How does a binder hold on to a site that is part grease and part polar? On this OmpR/PhoB-type domain-containing protein, nonpolar side chains from helices lie beside short strands and loops that carry polar and charged groups. A partner has to cover the nonpolar surface while replacing the hydrogen bonds that polar groups give up when they leave water.

The target sequence, which may be one domain of the full protein: MQRTAQVDGRQLDLTYLEFELLAHLVAHPGRVHSRDHLVSTVWGYGHVGDGRTVDVHIARLRRKLGAGHRDTIRTVRRVGYKYVPAAAH

The starting binder, a nanobody: QVQLVESGGGLVQPGGSLRLSCAASGFTFSDYSLSWVRQAPGEGFEWVSSINTDGTTDDGDSAKGRFTTSRDDAKNTLYLQMSNLQPEDTGVYYCATFLRSGGLFLFGSWGQGTQVTVSS

Predicted complex (target, then binder):
């Protein structure tokens, strides 16, 4: 049994890299991650892609998280992305 | 490579007790929150409990008052002490690396599970 993600009781259908990206962000709430840092950390050594791969995965994550949770992944203009936990509901 | 191995399951009578262990390797155990998750026959997965890196625990409804989760970072081992077991506690018990943020639950690496059967 591998990687399972749920939001508000709904199972999320995440790819391996989507899961790893989300988990890294959630594990470091409030920390701003550059696109280059995310590539090296989540995609690993020797990855020669560009930051657009990160942007595509962030967009997919936002869609899959849904309206109540997509704003937890914040764009920090010209820097990268951060995770801000949703306010208590 | 990350590895989690559960043990300590078995057959017990209603009202009985079991202590489950989860031996971890391949990662820095003390840096991770961990959880126990169970699956009854024909059911989905149910979160049982979690334990944070500082040792504080969060219990699911099924665990409150009956199960105690602990960790020994020196031995890279997670424990679940179960008491007053009932037939509805029957299932396969897994340990997993765990992150939670409000209603978002992420279960990373999982063990193979250990069977707990509660029957007269």
């Amino acid at each position: 049994m591998q990687r399972t993600a749920q939001v508000d009781g709904r199972q999320l259908d995440l790819t391996y890299l989507e899961f790893e990206l989300l988990a890294h962000l959630v594990a470091h709430p409030g920390r701003v991650h550059s696109r280059d840092h995310l590539v090296s950390t989540v995609w690993g050594y020797g990855h020669v892609g560009d930051g657009r791969t990160v942007d595509v995965h962030i967009a997919r994550l936002r869609r899959k998280l849904g309206a109540g949770h997509r704003d937890t992944i914040r764009t920090v203009r010209r820097v990268g992305y951060k995770y801000v936990p949703a306010a208590a509901h | 490579q990350v590895q989690l191995v559960e043990s300590g399951g078995g057959l017990v009578q209603p009202g009985g007790s079991l202590r489950l262990s989860c031996a971890a390797s391949g990662f820095t155990f003390s840096d991770y929150s961990l959880s126990w998750v169970r699956q009854a026959p024909g059911e989905g997965f149910e979160w049982v409990s979690s334990i944070n890196t500082d040792g504080t625990t969060d219990d699911g409804d099924s665990a409150k008052g009956r199960f105690t989760t602990s960790r020994d970072d020196a031995k890279n081992t997670l424990y679940l002490q179960m008491s007053n077991l009932q037939p509805e506690d029957t299932g396969v018990y897994y340990c997993a690396t765990f992150l939670r943020s409000g209603g978002l639950f992420l279960f990373g690496s999982w063990g193979q599970g250990t069977q707990v059967t509660v029957s007269s």

Residues are numbered sequentially along each chain, without an antibody numbering scheme. All structures and changes in binding here come from computation, and none from experiment.

The starting nanobody meets the target mainly through its third binding loop, CDR3. Binder residues G103, F105 and F107 form backbone-to-backbone hydrogen bonds with target D8, Q6 and T4, respectively. Between them, L104 touches target L22, and L106 lies against target A5, F19, L22, A23 and V26. Each trial is compared with the reference, meaning the best design so far.

## Trial 1: S101W and L106D

The CDR3 mutations S101W and L106D give a large predicted loss. In the reference, S101 hydrogen-bonds to target Y83 and rests against it, while L106 sits among nonpolar side chains. The variant cannot be placed reliably on the target, so its contacts are unknown. Burying a charged aspartate in that patch would probably be costly, though the bulky tryptophan may contribute too.

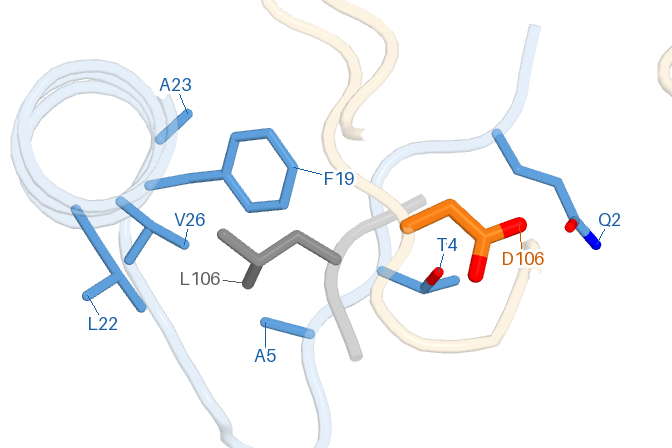
L106D is shown with the old side chain in gray, the new one in orange, and target residues including A5, F19, L22, A23 and V26 in blue. Throughout, dashed lines are the polar contacts of just the one model drawn; the text goes by what most predictions agree on, which may be fewer bonds.

## Trial 2: S101I, L104M and G108Y

Combining S101I, L104M and G108Y in CDR3 is computed to be unfavorable. Isoleucine lacks the hydroxyl that S101 offers target Y83, and methionine is longer and more flexible than the leucine touching target L22. Tyrosine adds a large ring where G108 only grazes target Q2, R3 and F19. Crowding is possible, but no dependable structure emerges to show which mutation matters.

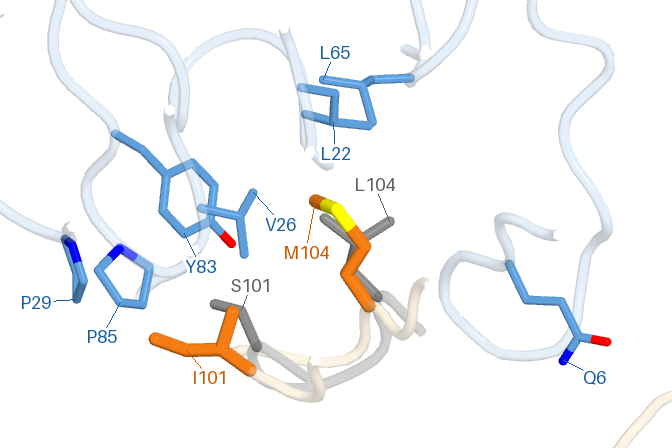
L104M and S101I are shown with target residues including L22, V26, L65 and Y83.

## Trial 3: F105Q

On its own, F105Q leaves predicted affinity about the same. Glutamine keeps the backbone hydrogen bond that this CDR3 position makes with target Q6. Since an aromatic ring can give way to a polar amide with so little effect, the position seems to contribute through its main chain. The starting design remains the reference.

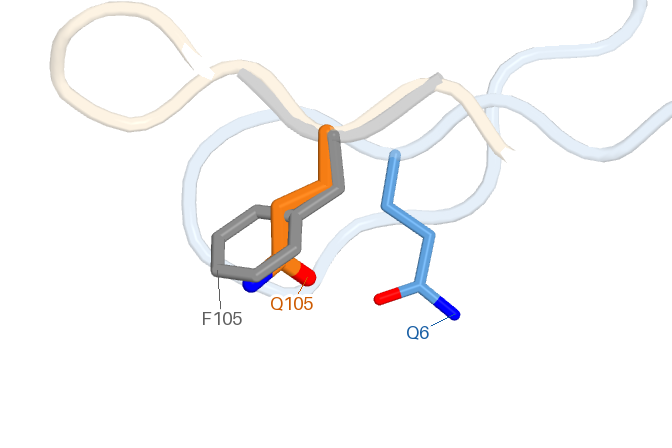
F105Q appears beside target Q6.

## Trial 4: N52D, D58S and F105L

Together, N52D, D58S and F105L are computed to be roughly neutral. Binder positions 52 and 58, in CDR2, have no lasting contact with the target before or after. L105 preserves the backbone bond to target Q6, again suggesting a tolerant position.

Elsewhere, binder D31 gains hydrogen bonds to target H24 and H28, and binder Y32 meets target A23, while L106 loses touch with target V26. These shifts bring no clear advantage, and the mutations are not kept.

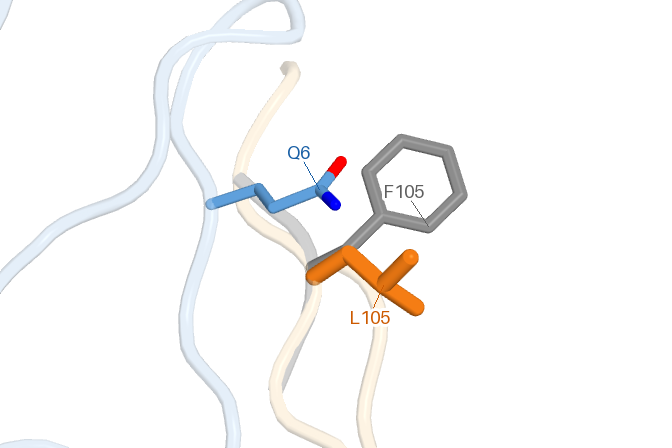
F105L is drawn with target Q6.

## Trial 5: S101L, G103D and F107N

The CDR3 set S101L, G103D and F107N is expected to reduce affinity sharply. The reference uses these positions to hydrogen-bond with target Y83, D8 and T4, and the variant has no trustworthy bound arrangement. An aspartate at 103 could repel target D8, which is also negative. Losing the hydroxyl at 101 or the ring at 107 might add to the cost, but the effects cannot be separated.

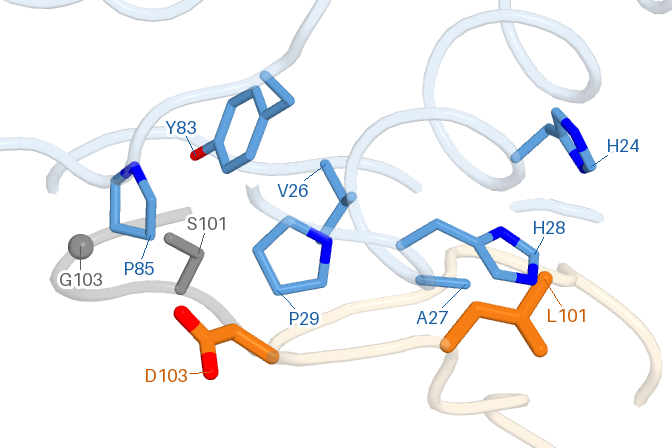
G103D and S101L, with the variant laid onto the reference pose, are shown with target residues including V26, A27, Y83 and P85.

## Trial 6: F105Y and L106S

Pairing F105Y with L106S produces a large predicted loss. Where the variant would sit is uncertain, so the fate of the backbone bond from 105 to target Q6 is unknown. Position 105 has already accepted glutamine and leucine, which makes L106S the likelier cause. A small, polar serine is a poor substitute for leucine against target F19, L22 and V26.

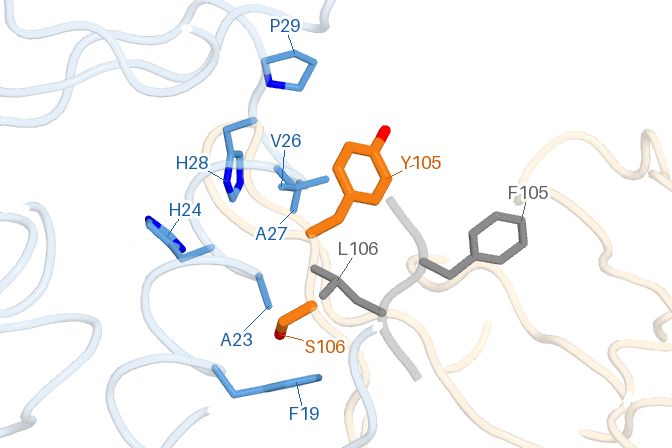
L106S and F105Y are shown with the variant superimposed on the reference pose, along with target residues including F19, A23 and V26.

## Trial 7: S101I, G103L and F107E

With S101I, G103L and F107E, computed binding is essentially unchanged. I101 exchanges the hydrogen bond to target Y83 for nonpolar contact with V26, Y83 and P85. L103 keeps its backbone bond to target D8 and leans against D8 and H69. E107 keeps its backbone bond to target T4 and adds another hydrogen bond to that residue. Target V26 now touches binder L104 instead of L106.

The backbone pairing thus survives quite different side chains, although gains and losses could be cancelling. The reference stays as it is.

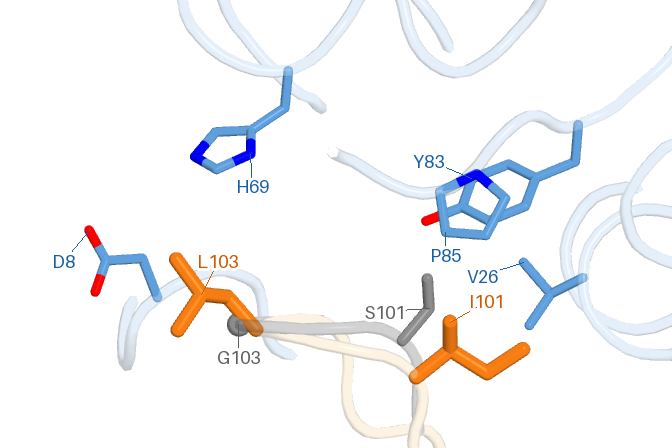
S101I and G103L appear with target D8, V26, H69, Y83 and P85.

## Trial 8: L106A

The single mutation L106A is computed to be strongly unfavorable. Leucine reaches from target A5 on a strand to F19, L22, A23 and V26 on a helix, whereas the alanine variant has no well-defined placement. Alanine adds neither charge nor polarity, so the likely problem is missing volume: a methyl group cannot fill the same space. Here the loss can be assigned to position 106 alone.

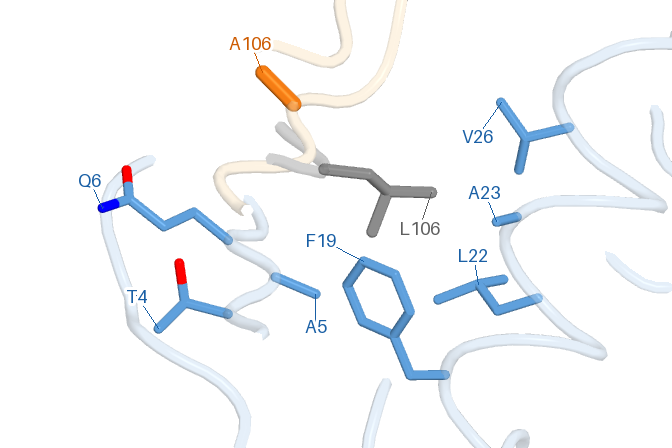
L106A is shown among target residues including A5, F19, L22, A23 and V26.

## Trial 9: L99Y and L106I

Introducing L99Y and L106I into CDR3 leads to a steep predicted loss. In the reference, L99 rests on target A23 and A27, along the helix that L106 also touches. The new contacts cannot be modelled with confidence. Isoleucine matches leucine in size but branches closer to the backbone, so it may fit the patch poorly. Tyrosine could also be too large for position 99.

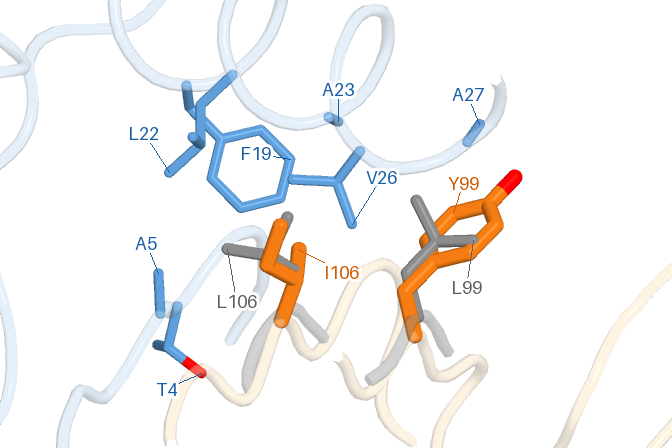
L106I and L99Y are drawn with target residues including F19, L22, A23, V26 and A27.

## Trial 10: Y32H and D54G

Y32H in CDR1 and D54G in CDR2 bring a predicted gain. Neither position holds a steady contact with the target, before or after. Elsewhere, binder framework residue W110 picks up target T4, and L99 loses target A27. These contacts do not explain the improvement. Both mutations are carried forward in the new reference.

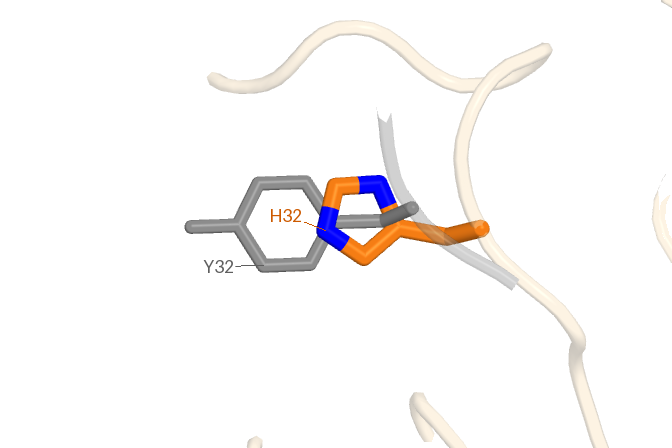
Y32H is shown with no target residue close enough to draw.

## Trial 11: S101P, L106I and G108A

Making S101P, L106I and G108A in CDR3 is expected to reduce affinity greatly. In the current reference, S101 bonds to target Y83, L106 covers the nonpolar patch, and G108 has a backbone hydrogen bond with target R3. The variant yields no reliable complex. Proline and alanine both restrict the backbone more than the residues they replace, which may distort the loop. L106I again accompanies a large loss, though it is not tested alone.

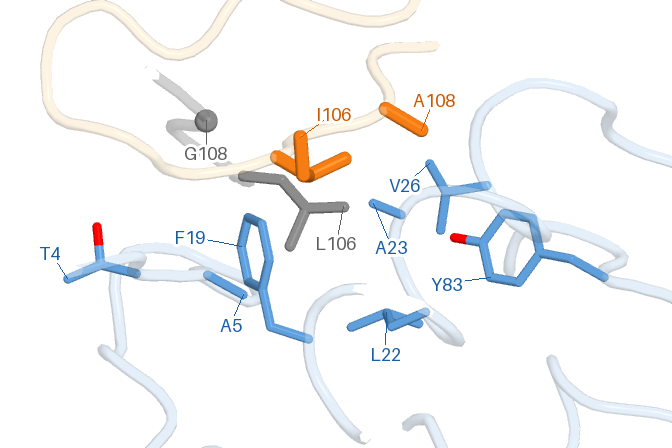
L106I and G108A appear with target residues including T4, A5, F19, L22 and V26.

## Trial 12: G103N and G108Q

The pair G103N and G108Q is computed to be unfavorable. N103 retains the backbone bond to target D8 and adds both a hydrogen bond and close contact with it. Q108 reaches target F19 but gives up the backbone bond to target R3. That lost bond is a plausible cause, as glycine can adopt backbone angles that are difficult for other residues.

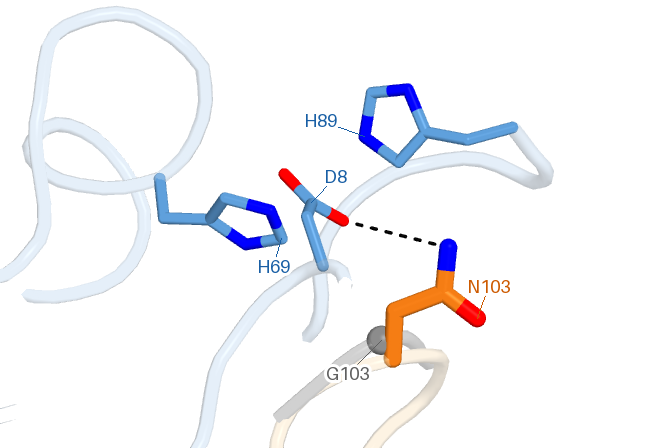
G103N is shown with target D8, H69 and H89.

## Trial 13: G102P and L104M

For G102P with L104M, both in CDR3, the result is a large predicted loss. G102 has no persistent target contact, whereas proline touches target P85. M104 keeps the contact with target L22 and adds V7. Binder L99 also regains target A27, and W110 hydrogen-bonds to the backbone of target Q2.

Despite these additions, the backbone bond between binder G108 and target R3 disappears. A rigid proline or a longer side chain at 104 may shift the loop enough to outweigh the new contacts.

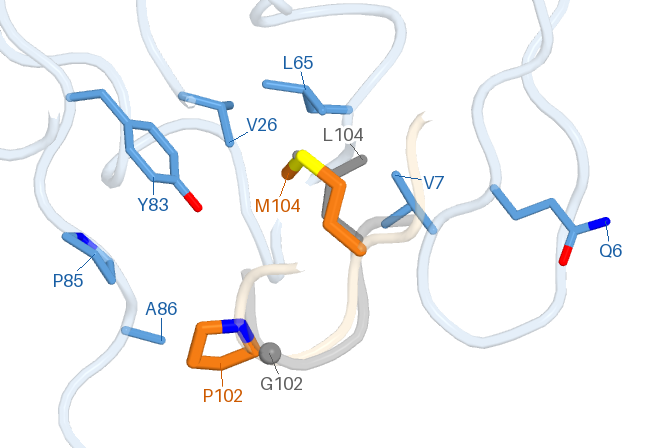
L104M and G102P are drawn with target residues including V7, V26, L65, Y83 and P85.

## Trial 14: G102A and L104Q

Together, G102A and L104Q are computed to be highly unfavorable. The variant's position on the target is unresolved. Glutamine would bring a polar amide to the spot where leucine meets nonpolar target L22, and alanine would reduce the loop's freedom at 102. Either could be responsible.

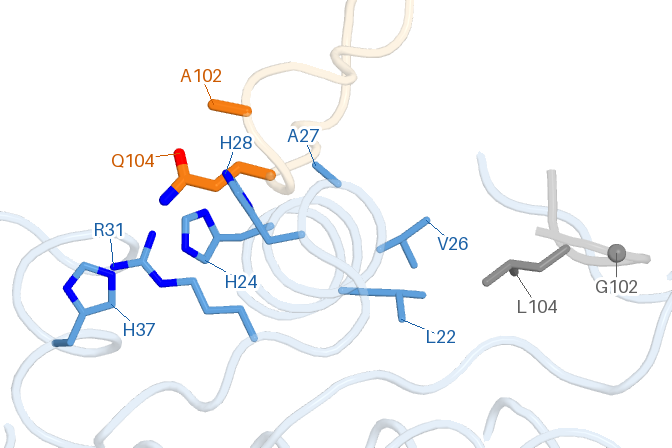
L104Q and G102A, with the variant overlaid on the reference pose, appear with target residues including L22, V26 and A27.

## Trial 15: N52D

By itself, N52D in CDR2 is expected to enhance affinity. Neither asparagine nor aspartate makes a sustained target contact here, although binder L99 recovers its contact with target A27. The effect is presumably indirect, and it may depend on context, since the same mutation is part of the neutral combination in trial 4. N52D joins Y32H and D54G in the reference.

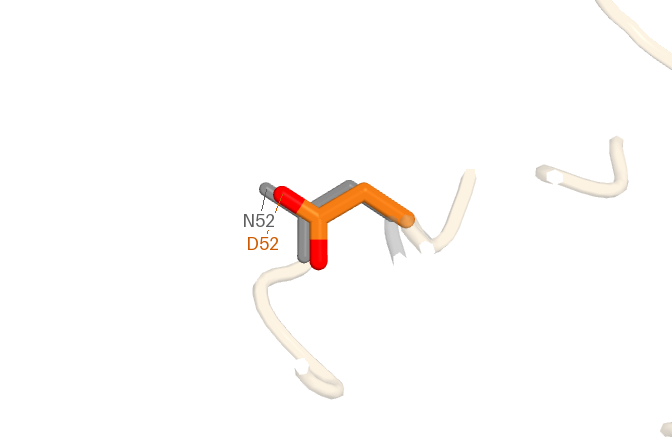
N52D appears alone, as no target residue is near enough to include.

## Trial 16: L99M, G103S and S109R

Adding L99M, G103S and S109R to CDR3 yields a predicted gain. M99 lies against target V26 and A27, where leucine touched A23 and A27, so the helix keeps a nonpolar partner. S103 preserves the backbone bond to target D8, sits against it and adds a hydrogen bond, a natural role for a hydroxyl beside an aspartate.

Unlike the serine it replaces, R109 contacts target R3, though this brings positive charges close together. Binder F107 shifts its packing from target T4 to Q6. No single mutation can take the credit, and all three are kept.

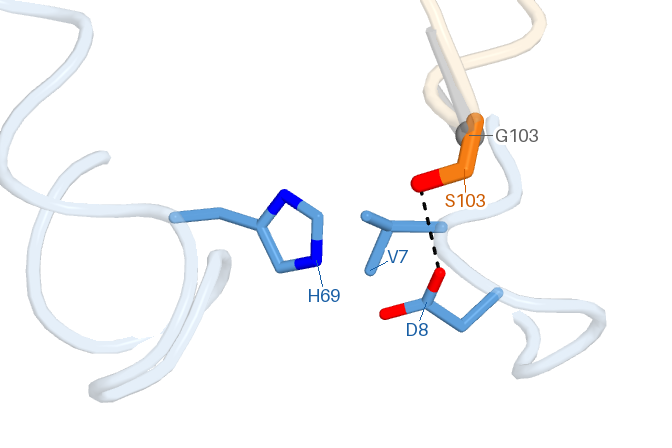
G103S is shown with target V7, D8 and H69.

## What this target wants

The best design comes from trial 16 and carries Y32H, N52D, D54G, L99M, G103S and S109R. It shows a large predicted gain over the start, and its interface is modelled with confidence.

Its sequence: QVQLVESGGGLVQPGGSLRLSCAASGFTFSDHSLSWVRQAPGEGFEWVSSIDTGGTTDDGDSAKGRFTTSRDDAKNTLYLQMSNLQPEDTGVYYCATFMRSGSLFLFGRWGQGTQVTVSS

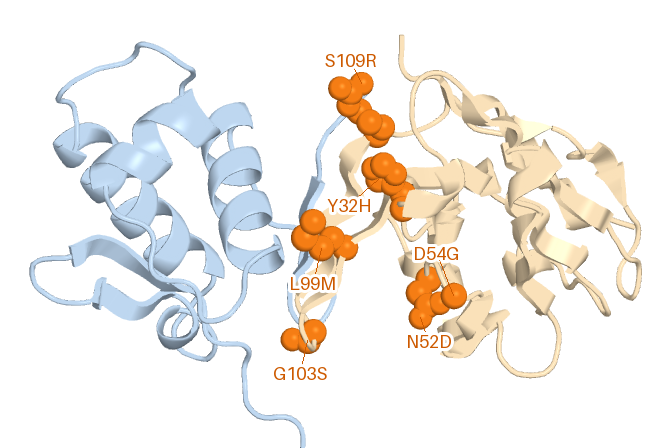
The whole final complex is shown with the target in pale blue, the binder in pale orange and the side chains that differ from the start as orange spheres.

The predictions favor a CDR3 that pairs its backbone with the target while setting leucines against the nonpolar helix face. Binder L106 is the clearest requirement: alanine alone is very costly, and every variant with aspartate, serine or isoleucine there also fares badly. Leucine at 104 and glycine at 102 and 108 look worth keeping, although their replacements are seen only in combinations.

Binder positions 103, 105 and 107 supply backbone bonds to target D8, Q6 and T4, and allow more variety. Position 105 accepts glutamine or leucine, and 107 accepts glutamate in one combination. At 103, serine belongs to the best design, while aspartate beside target D8 looks risky.

Around this core, the favored design has a flexible nonpolar methionine at 99, serine at 101 bonding to target Y83, arginine at 109 against target R3, and W110 against target Q2 and T4. Mutations in CDR1 and CDR2 can improve predicted affinity without steady contacts of their own. Above all, the predictions argue against shrinking L106, making either central leucine polar, or gaining side-chain contacts at the expense of backbone pairing.